Student: Which surface of the target does the binder cover?

Tutor: A mostly helical face of a bacterial molybdenum cofactor carrier, along with neighbouring loops. All the structures and binding outcomes here come from prediction rather than measurement.

Student: The target sequence is: MLKKIMSGGQTGVDRAALDAAIAAGLAHGGWCPKGRLSEDGMVPSYYLLDETPRSGYLQRTAWNVRDSDGTLIIARRGLSGGSRYTRECALYAARPVMIVQPEDRDVSSAIYGWIVRHGLATLNVAGPRASSDPDIYAEARSIVEAFIGCDRRNTPEGF

The starting binder is: EEFKEVNFFDLIEEVKKHAKSPEQLLEFMDFLFDNIDFEEGDEDDGGYIKFSKEQLKKIIRKLKQ

How are the mutations compared?

Tutor: Each step mutates the best design so far, the reference, and is judged against it.

Student: First is L26M. Leu26, in the binder's second helix, rests against target Ala93. Is the variant predicted to outperform the reference?

Tutor: No, it is on par, so leucine stays. Methionine also reaches Ala93, which suggests that either hydrophobic side chain can cover that small residue.

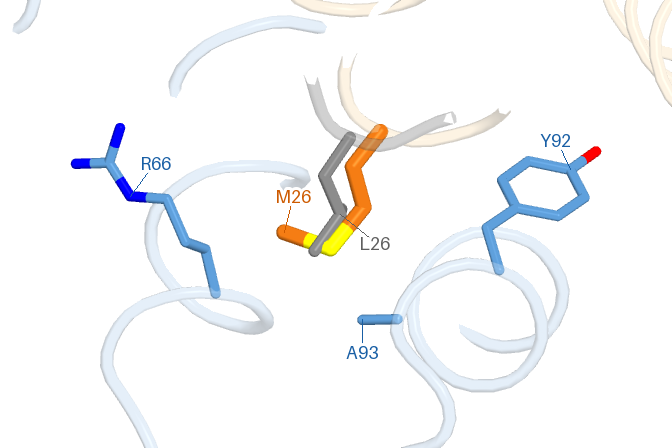
L26M near target Arg66, Tyr92 and Ala93, with the old side chain gray, the new one orange and target residues blue. Dashes in these pictures mark polar contacts in a single prediction; the text goes by what most predictions agree on, which may be fewer bonds.

Student: Ile12, in the binder's first helix, lies against target Tyr92. Would I12F likely compromise the hold?

Tutor: Yes, severely, and no reliable pose is predicted. The rigid ring may be too bulky for the space beside Tyr92. Isoleucine stays.

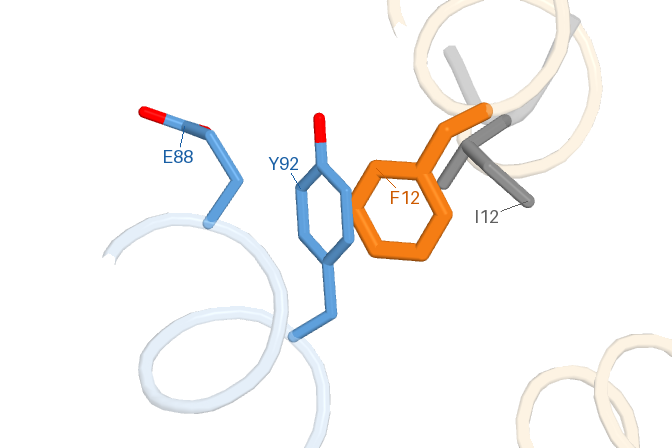
I12F laid onto the earlier pose, near target Glu88 and Tyr92.

Student: Binder loop residue Phe38 packs against target Arg54 and hydrogen-bonds to it through the backbone. Might F38I bind more poorly?

Tutor: Yes, poorer binding is expected, so it is dropped. Isoleucine only grazes Arg54 and Leu58, and the hydrogen bond disappears. A flat ring probably supports the arginine better.

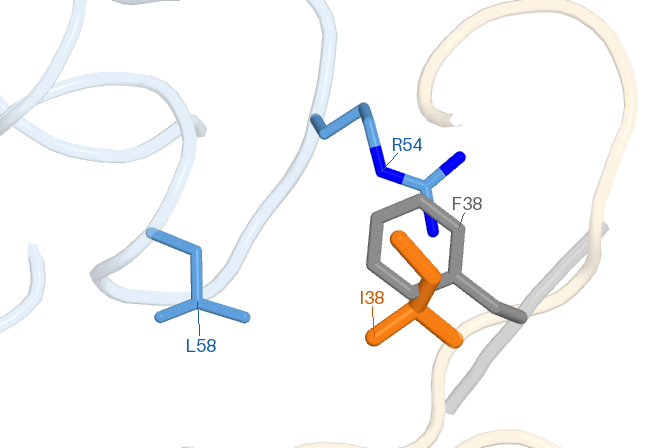
F38I beside target Arg54 and Leu58.

Student: Ile49, on a binder strand, just brushes target Leu58. Does I49F come out ahead in the predictions?

Tutor: It falls far behind, with no dependable pose, and is discarded. So faint a contact doesn't explain that, though the ring might disturb the binder's own packing.

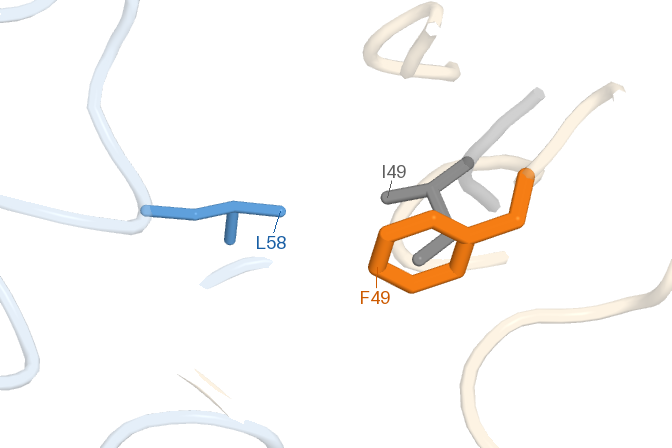
I49F near target Leu58.

Student: Phe33, in the binder's second helix, sits against target Arg54, Leu58, Gln59 and Ala62, with a backbone hydrogen bond to Arg54. Would F33L loosen the hold?

Tutor: Greatly, by prediction, leaving the pose uncertain. Leucine is hydrophobic too, but is probably too small to span that patch. Phenylalanine stays.

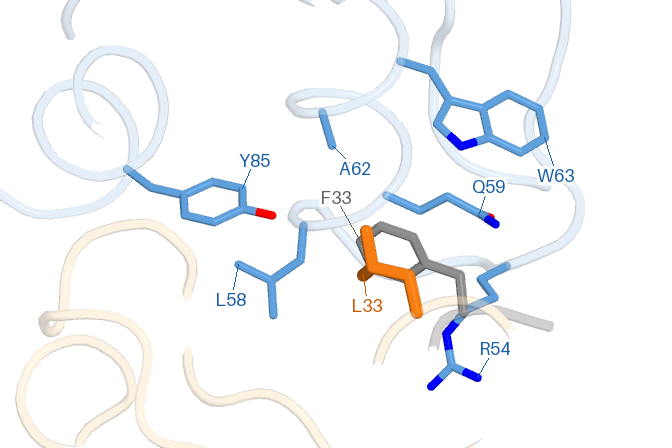
F33L among target Arg54, Leu58, Gln59 and Ala62.

Student: Next come F8L and E43Y together. In the binder's first helix, Phe8 touches target Leu58 and Tyr85. Its loop residue Glu43 forms salt bridges with target Arg60 and Arg129, hydrogen-bonds to Gln10 and the Gly82 backbone, and lies against Tyr57. Might the pair bind more poorly?

Tutor: Much poorer binding is expected, with no trustworthy pose, so neither is kept. Losing the ring, the charge or both could be responsible; this step cannot separate them.

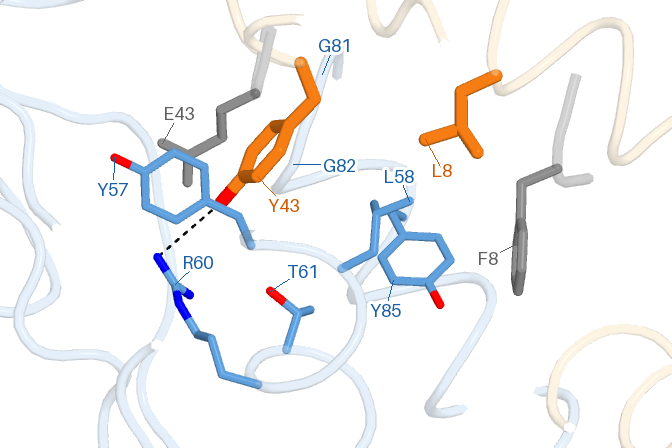
F8L and E43Y near target Tyr57, Leu58, Arg60 and Tyr85.

Student: Glu13, in the binder's first helix, has no lasting target contact. Is E13M predicted to beat the reference?

Tutor: No, they are level, and the reference stands. Methionine only skims target Tyr92, apparently too lightly to matter.

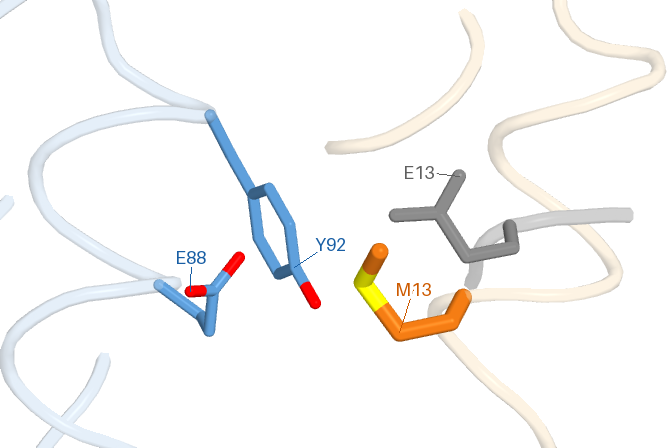
E13M near target Glu88 and Tyr92.

Student: Now E13R comes with D30E. Asp30, in the binder's second helix, hardly reaches target Trp63 and Arg66. Would these mutations compromise the hold?

Tutor: Unlikely; the predicted hold tightens, making this the new reference. Glu30 packs against Trp63, hydrogen-bonds to it and forms a salt bridge with Arg66. Arg13 grazes target Tyr92, while binder Lys16 loses its contact there. Glutamate's extra carbon plausibly brings the charge within reach, but neither mutation is tested alone, so the credit belongs to the pair.

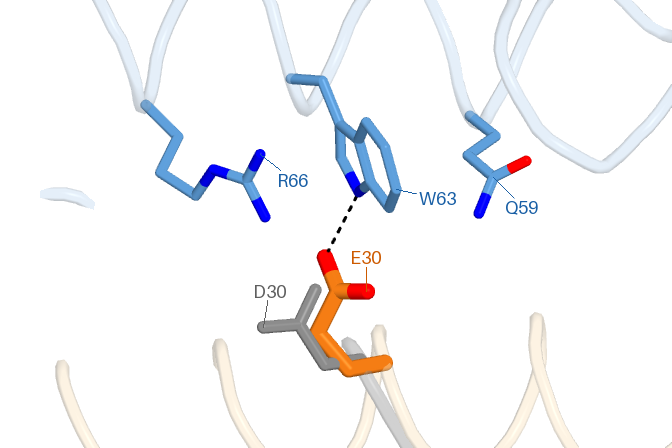
D30E beside target Gln59, Trp63 and Arg66.

Student: Leu32, in the binder's second helix, has only a glancing contact with target Arg54. Should we expect poorer binding from L32Y?

Tutor: Yes, far poorer, and no convincing pose emerges. The contacts don't say why; perhaps the larger, more polar tyrosine fits badly within the binder. Leucine stays.

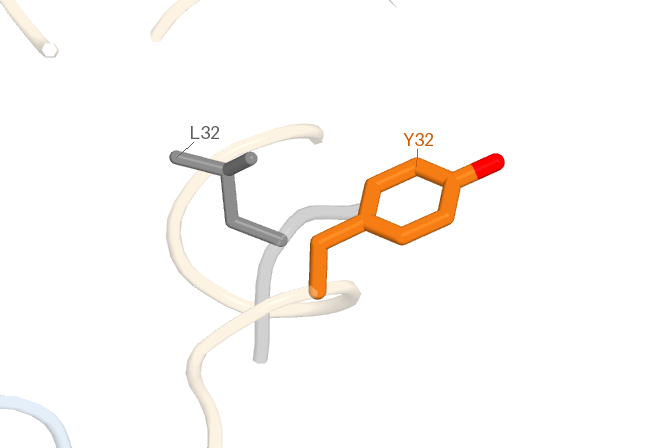
L32Y laid onto the earlier pose, with no target residue close enough to draw.

Student: Phe9, in the binder's first helix, rests on target Tyr85 and Glu88. Is F9V predicted to outperform the reference?

Tutor: It is, and it becomes the reference. Valine touches the same residues, so the contacts don't explain the gain. A compact side chain may let the helices settle together more easily.

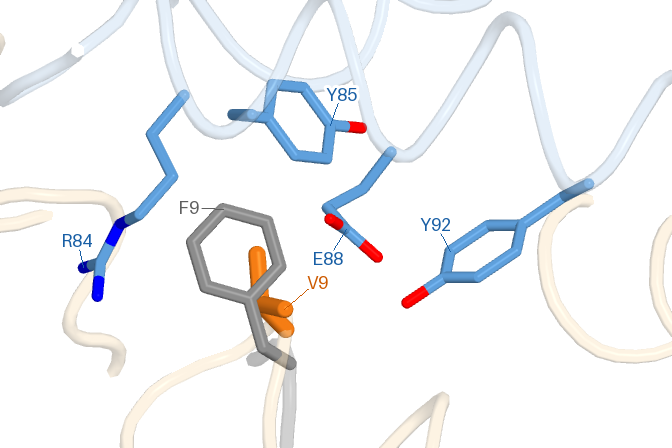
F9V near target Arg84, Tyr85, Glu88 and Tyr92.

Student: Asp42, in the binder loop, forms a salt bridge with target Arg129. Would D42E likely weaken the hold?

Tutor: Yes, the predicted hold weakens, so aspartate stays. The salt bridge survives, leaving the cause unclear, although the shorter side chain may suit the loop's geometry better.

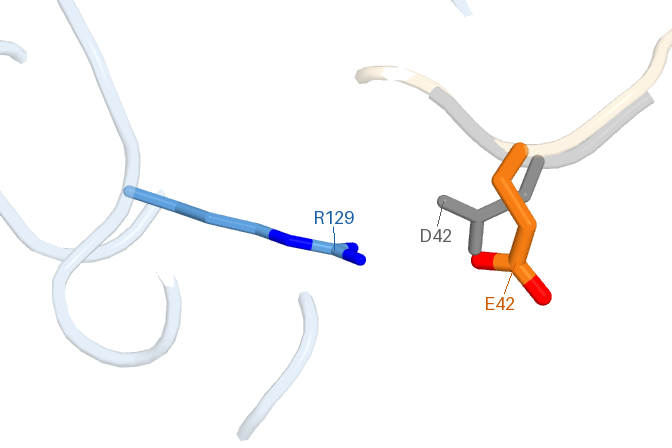
D42E beside target Arg129.

Student: Leu25, in the binder's second helix, leans on target Tyr92. Might L25F bind more poorly?

Tutor: No, it should bind better, and it is carried forward. Phe25 covers both Tyr92 and Ala93. Binder Ile12 also gains contact with target Tyr85 and Glu88, and binder Arg13 now packs against Tyr92. The ring seems to fill spare room and help seat the neighbouring helix.

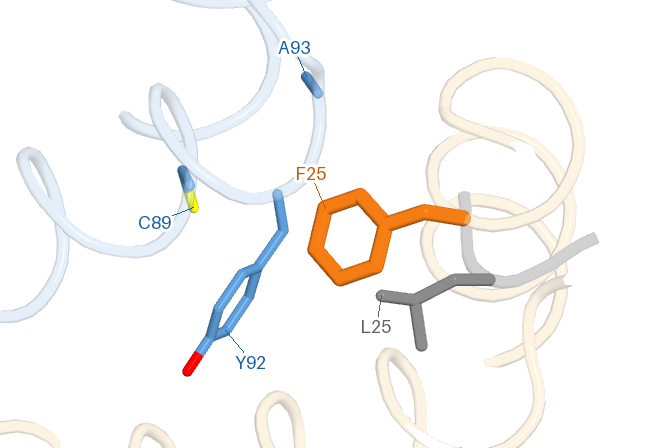
L25F beside target Cys89, Tyr92 and Ala93.

Student: Binder loop residue Asp45 makes no persistent target contact. Does D45E improve predicted binding?

Tutor: No, it underperforms and is dropped. Glu45 brushes target Gly81, while binder Glu43 loses its salt bridge with target Arg129. The longer side chain may nudge the loop out of position.

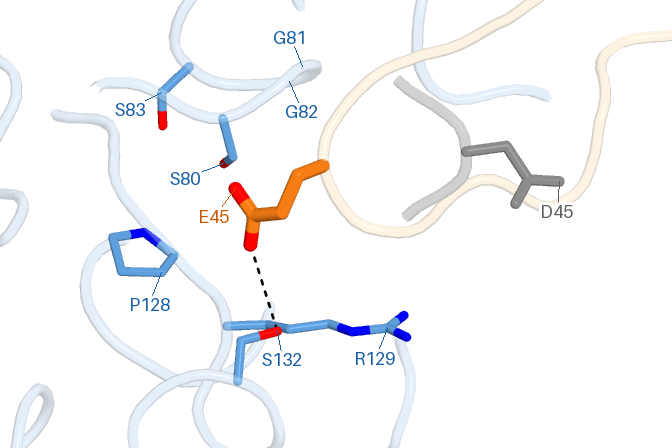
D45E near target Gly81, Arg129 and Ser132, with the old binder laid onto the new pose.

Student: What about E43V? In this reference, binder Glu43 still engages target Gln10, Tyr57, Arg60 and Arg129. Would the hold suffer?

Tutor: Yes, it is predicted to, so glutamate stays. Valine touches target Leu58 and makes a backbone hydrogen bond with Gly82, but gives up glutamate's contacts. Binder Arg13 gains a salt bridge with target Glu88 and a hydrogen bond to Tyr92, apparently not enough to compensate. This setback and the earlier one involving tyrosine both fit a need for negative charge here.

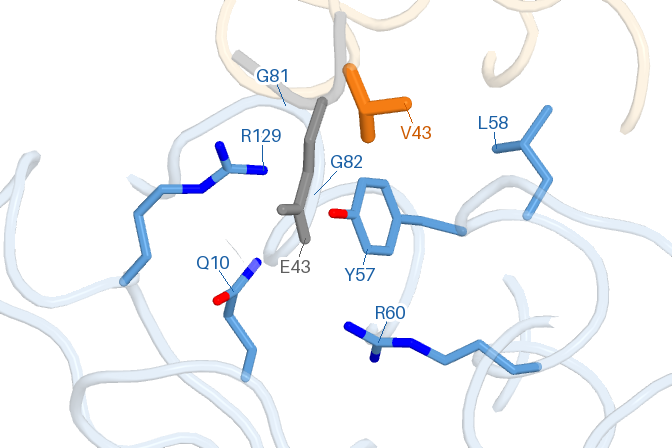
E43V among target Gln10, Tyr57, Leu58, Arg60 and Arg129.

Student: Glu40, in the binder loop, lies against target Gly56 and Leu58 and hydrogen-bonds to the backbone of Tyr57 and Leu58. Might E40L bind more poorly?

Tutor: Far poorer binding is expected, without a reliable pose, and it is discarded. The carboxylate probably caps exposed backbone NH groups at the start of that target helix, which leucine's side chain cannot do.

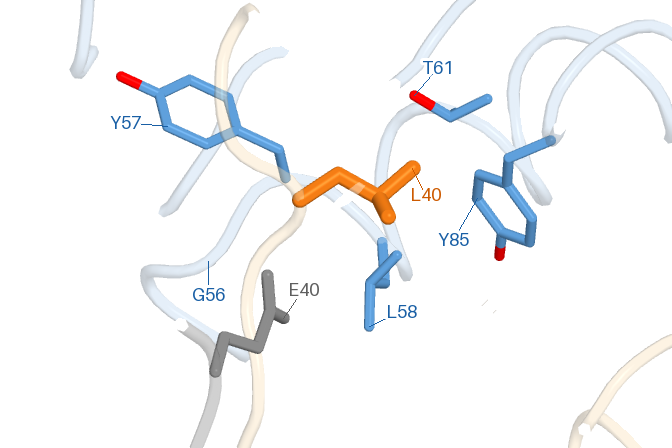
E40L laid onto the earlier pose, near target Gly56, Tyr57 and Leu58.

Student: Binder loop residue Asp44 packs against target Arg129, forms a salt bridge with it and hydrogen-bonds to Ser132. Is D44E predicted to outperform the reference?

Tutor: No, performance is on par, so aspartate remains. Glutamate keeps those interactions, suggesting that this position has room for either acid.

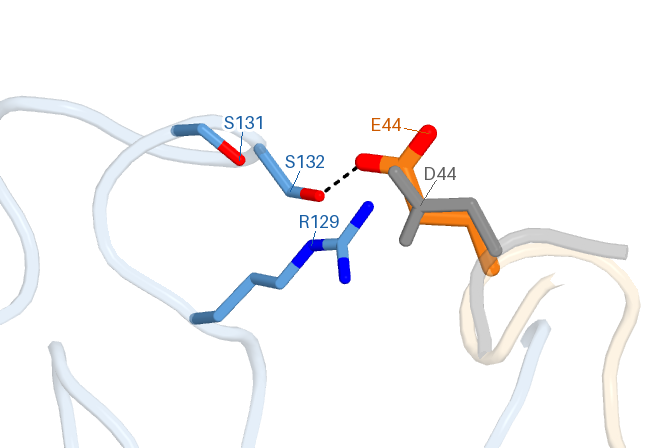
D44E beside target Arg129, Ser131 and Ser132.

Student: Which design is best overall?

Tutor: The one carrying F9V, E13R, L25F and D30E. It is predicted to bind far better than the starting design, and its modelled interface is confident.

Its sequence is: EEFKEVNFVDLIREVKKHAKSPEQFLEFMEFLFDNIDFEEGDEDDGGYIKFSKEQLKKIIRKLKQ

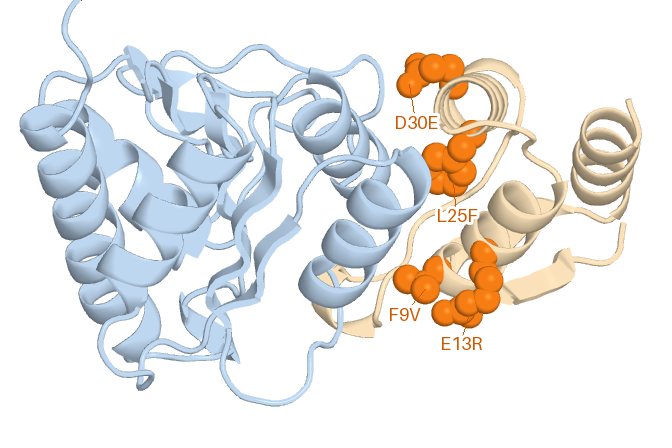
The final complex, with the target pale blue, the binder pale orange and side chains that differ from the start as orange spheres.

Student: So what does this target want from a binder?

Tutor: The predictions favor hydrophobic side chains of the right size along its helices. Binder Phe8, compact Val9 and Ile12 cover target Tyr85, with Ile12 and Phe25 against Tyr92, and leucine or methionine at 26 over Ala93. Around target Arg54, they favor aromatic rings at binder positions 33 and 38.

On the polar surface, they favor well-placed acids. Binder Glu40 meets the backbone of target Tyr57 and Leu58, Glu43 meets Arg60 and Arg129, and Asp42 and either acid at 44 also engage Arg129. Binder Glu30 reaches target Trp63 and Arg66, though its benefit is seen only together with Arg13.

In the binder, they argue against aromatic bulk at 12, 32 and 49, trading the rings at 33 and 38 for smaller aliphatic side chains, removing the charge at 40 or 43, and lengthening the aspartates at 42 and 45.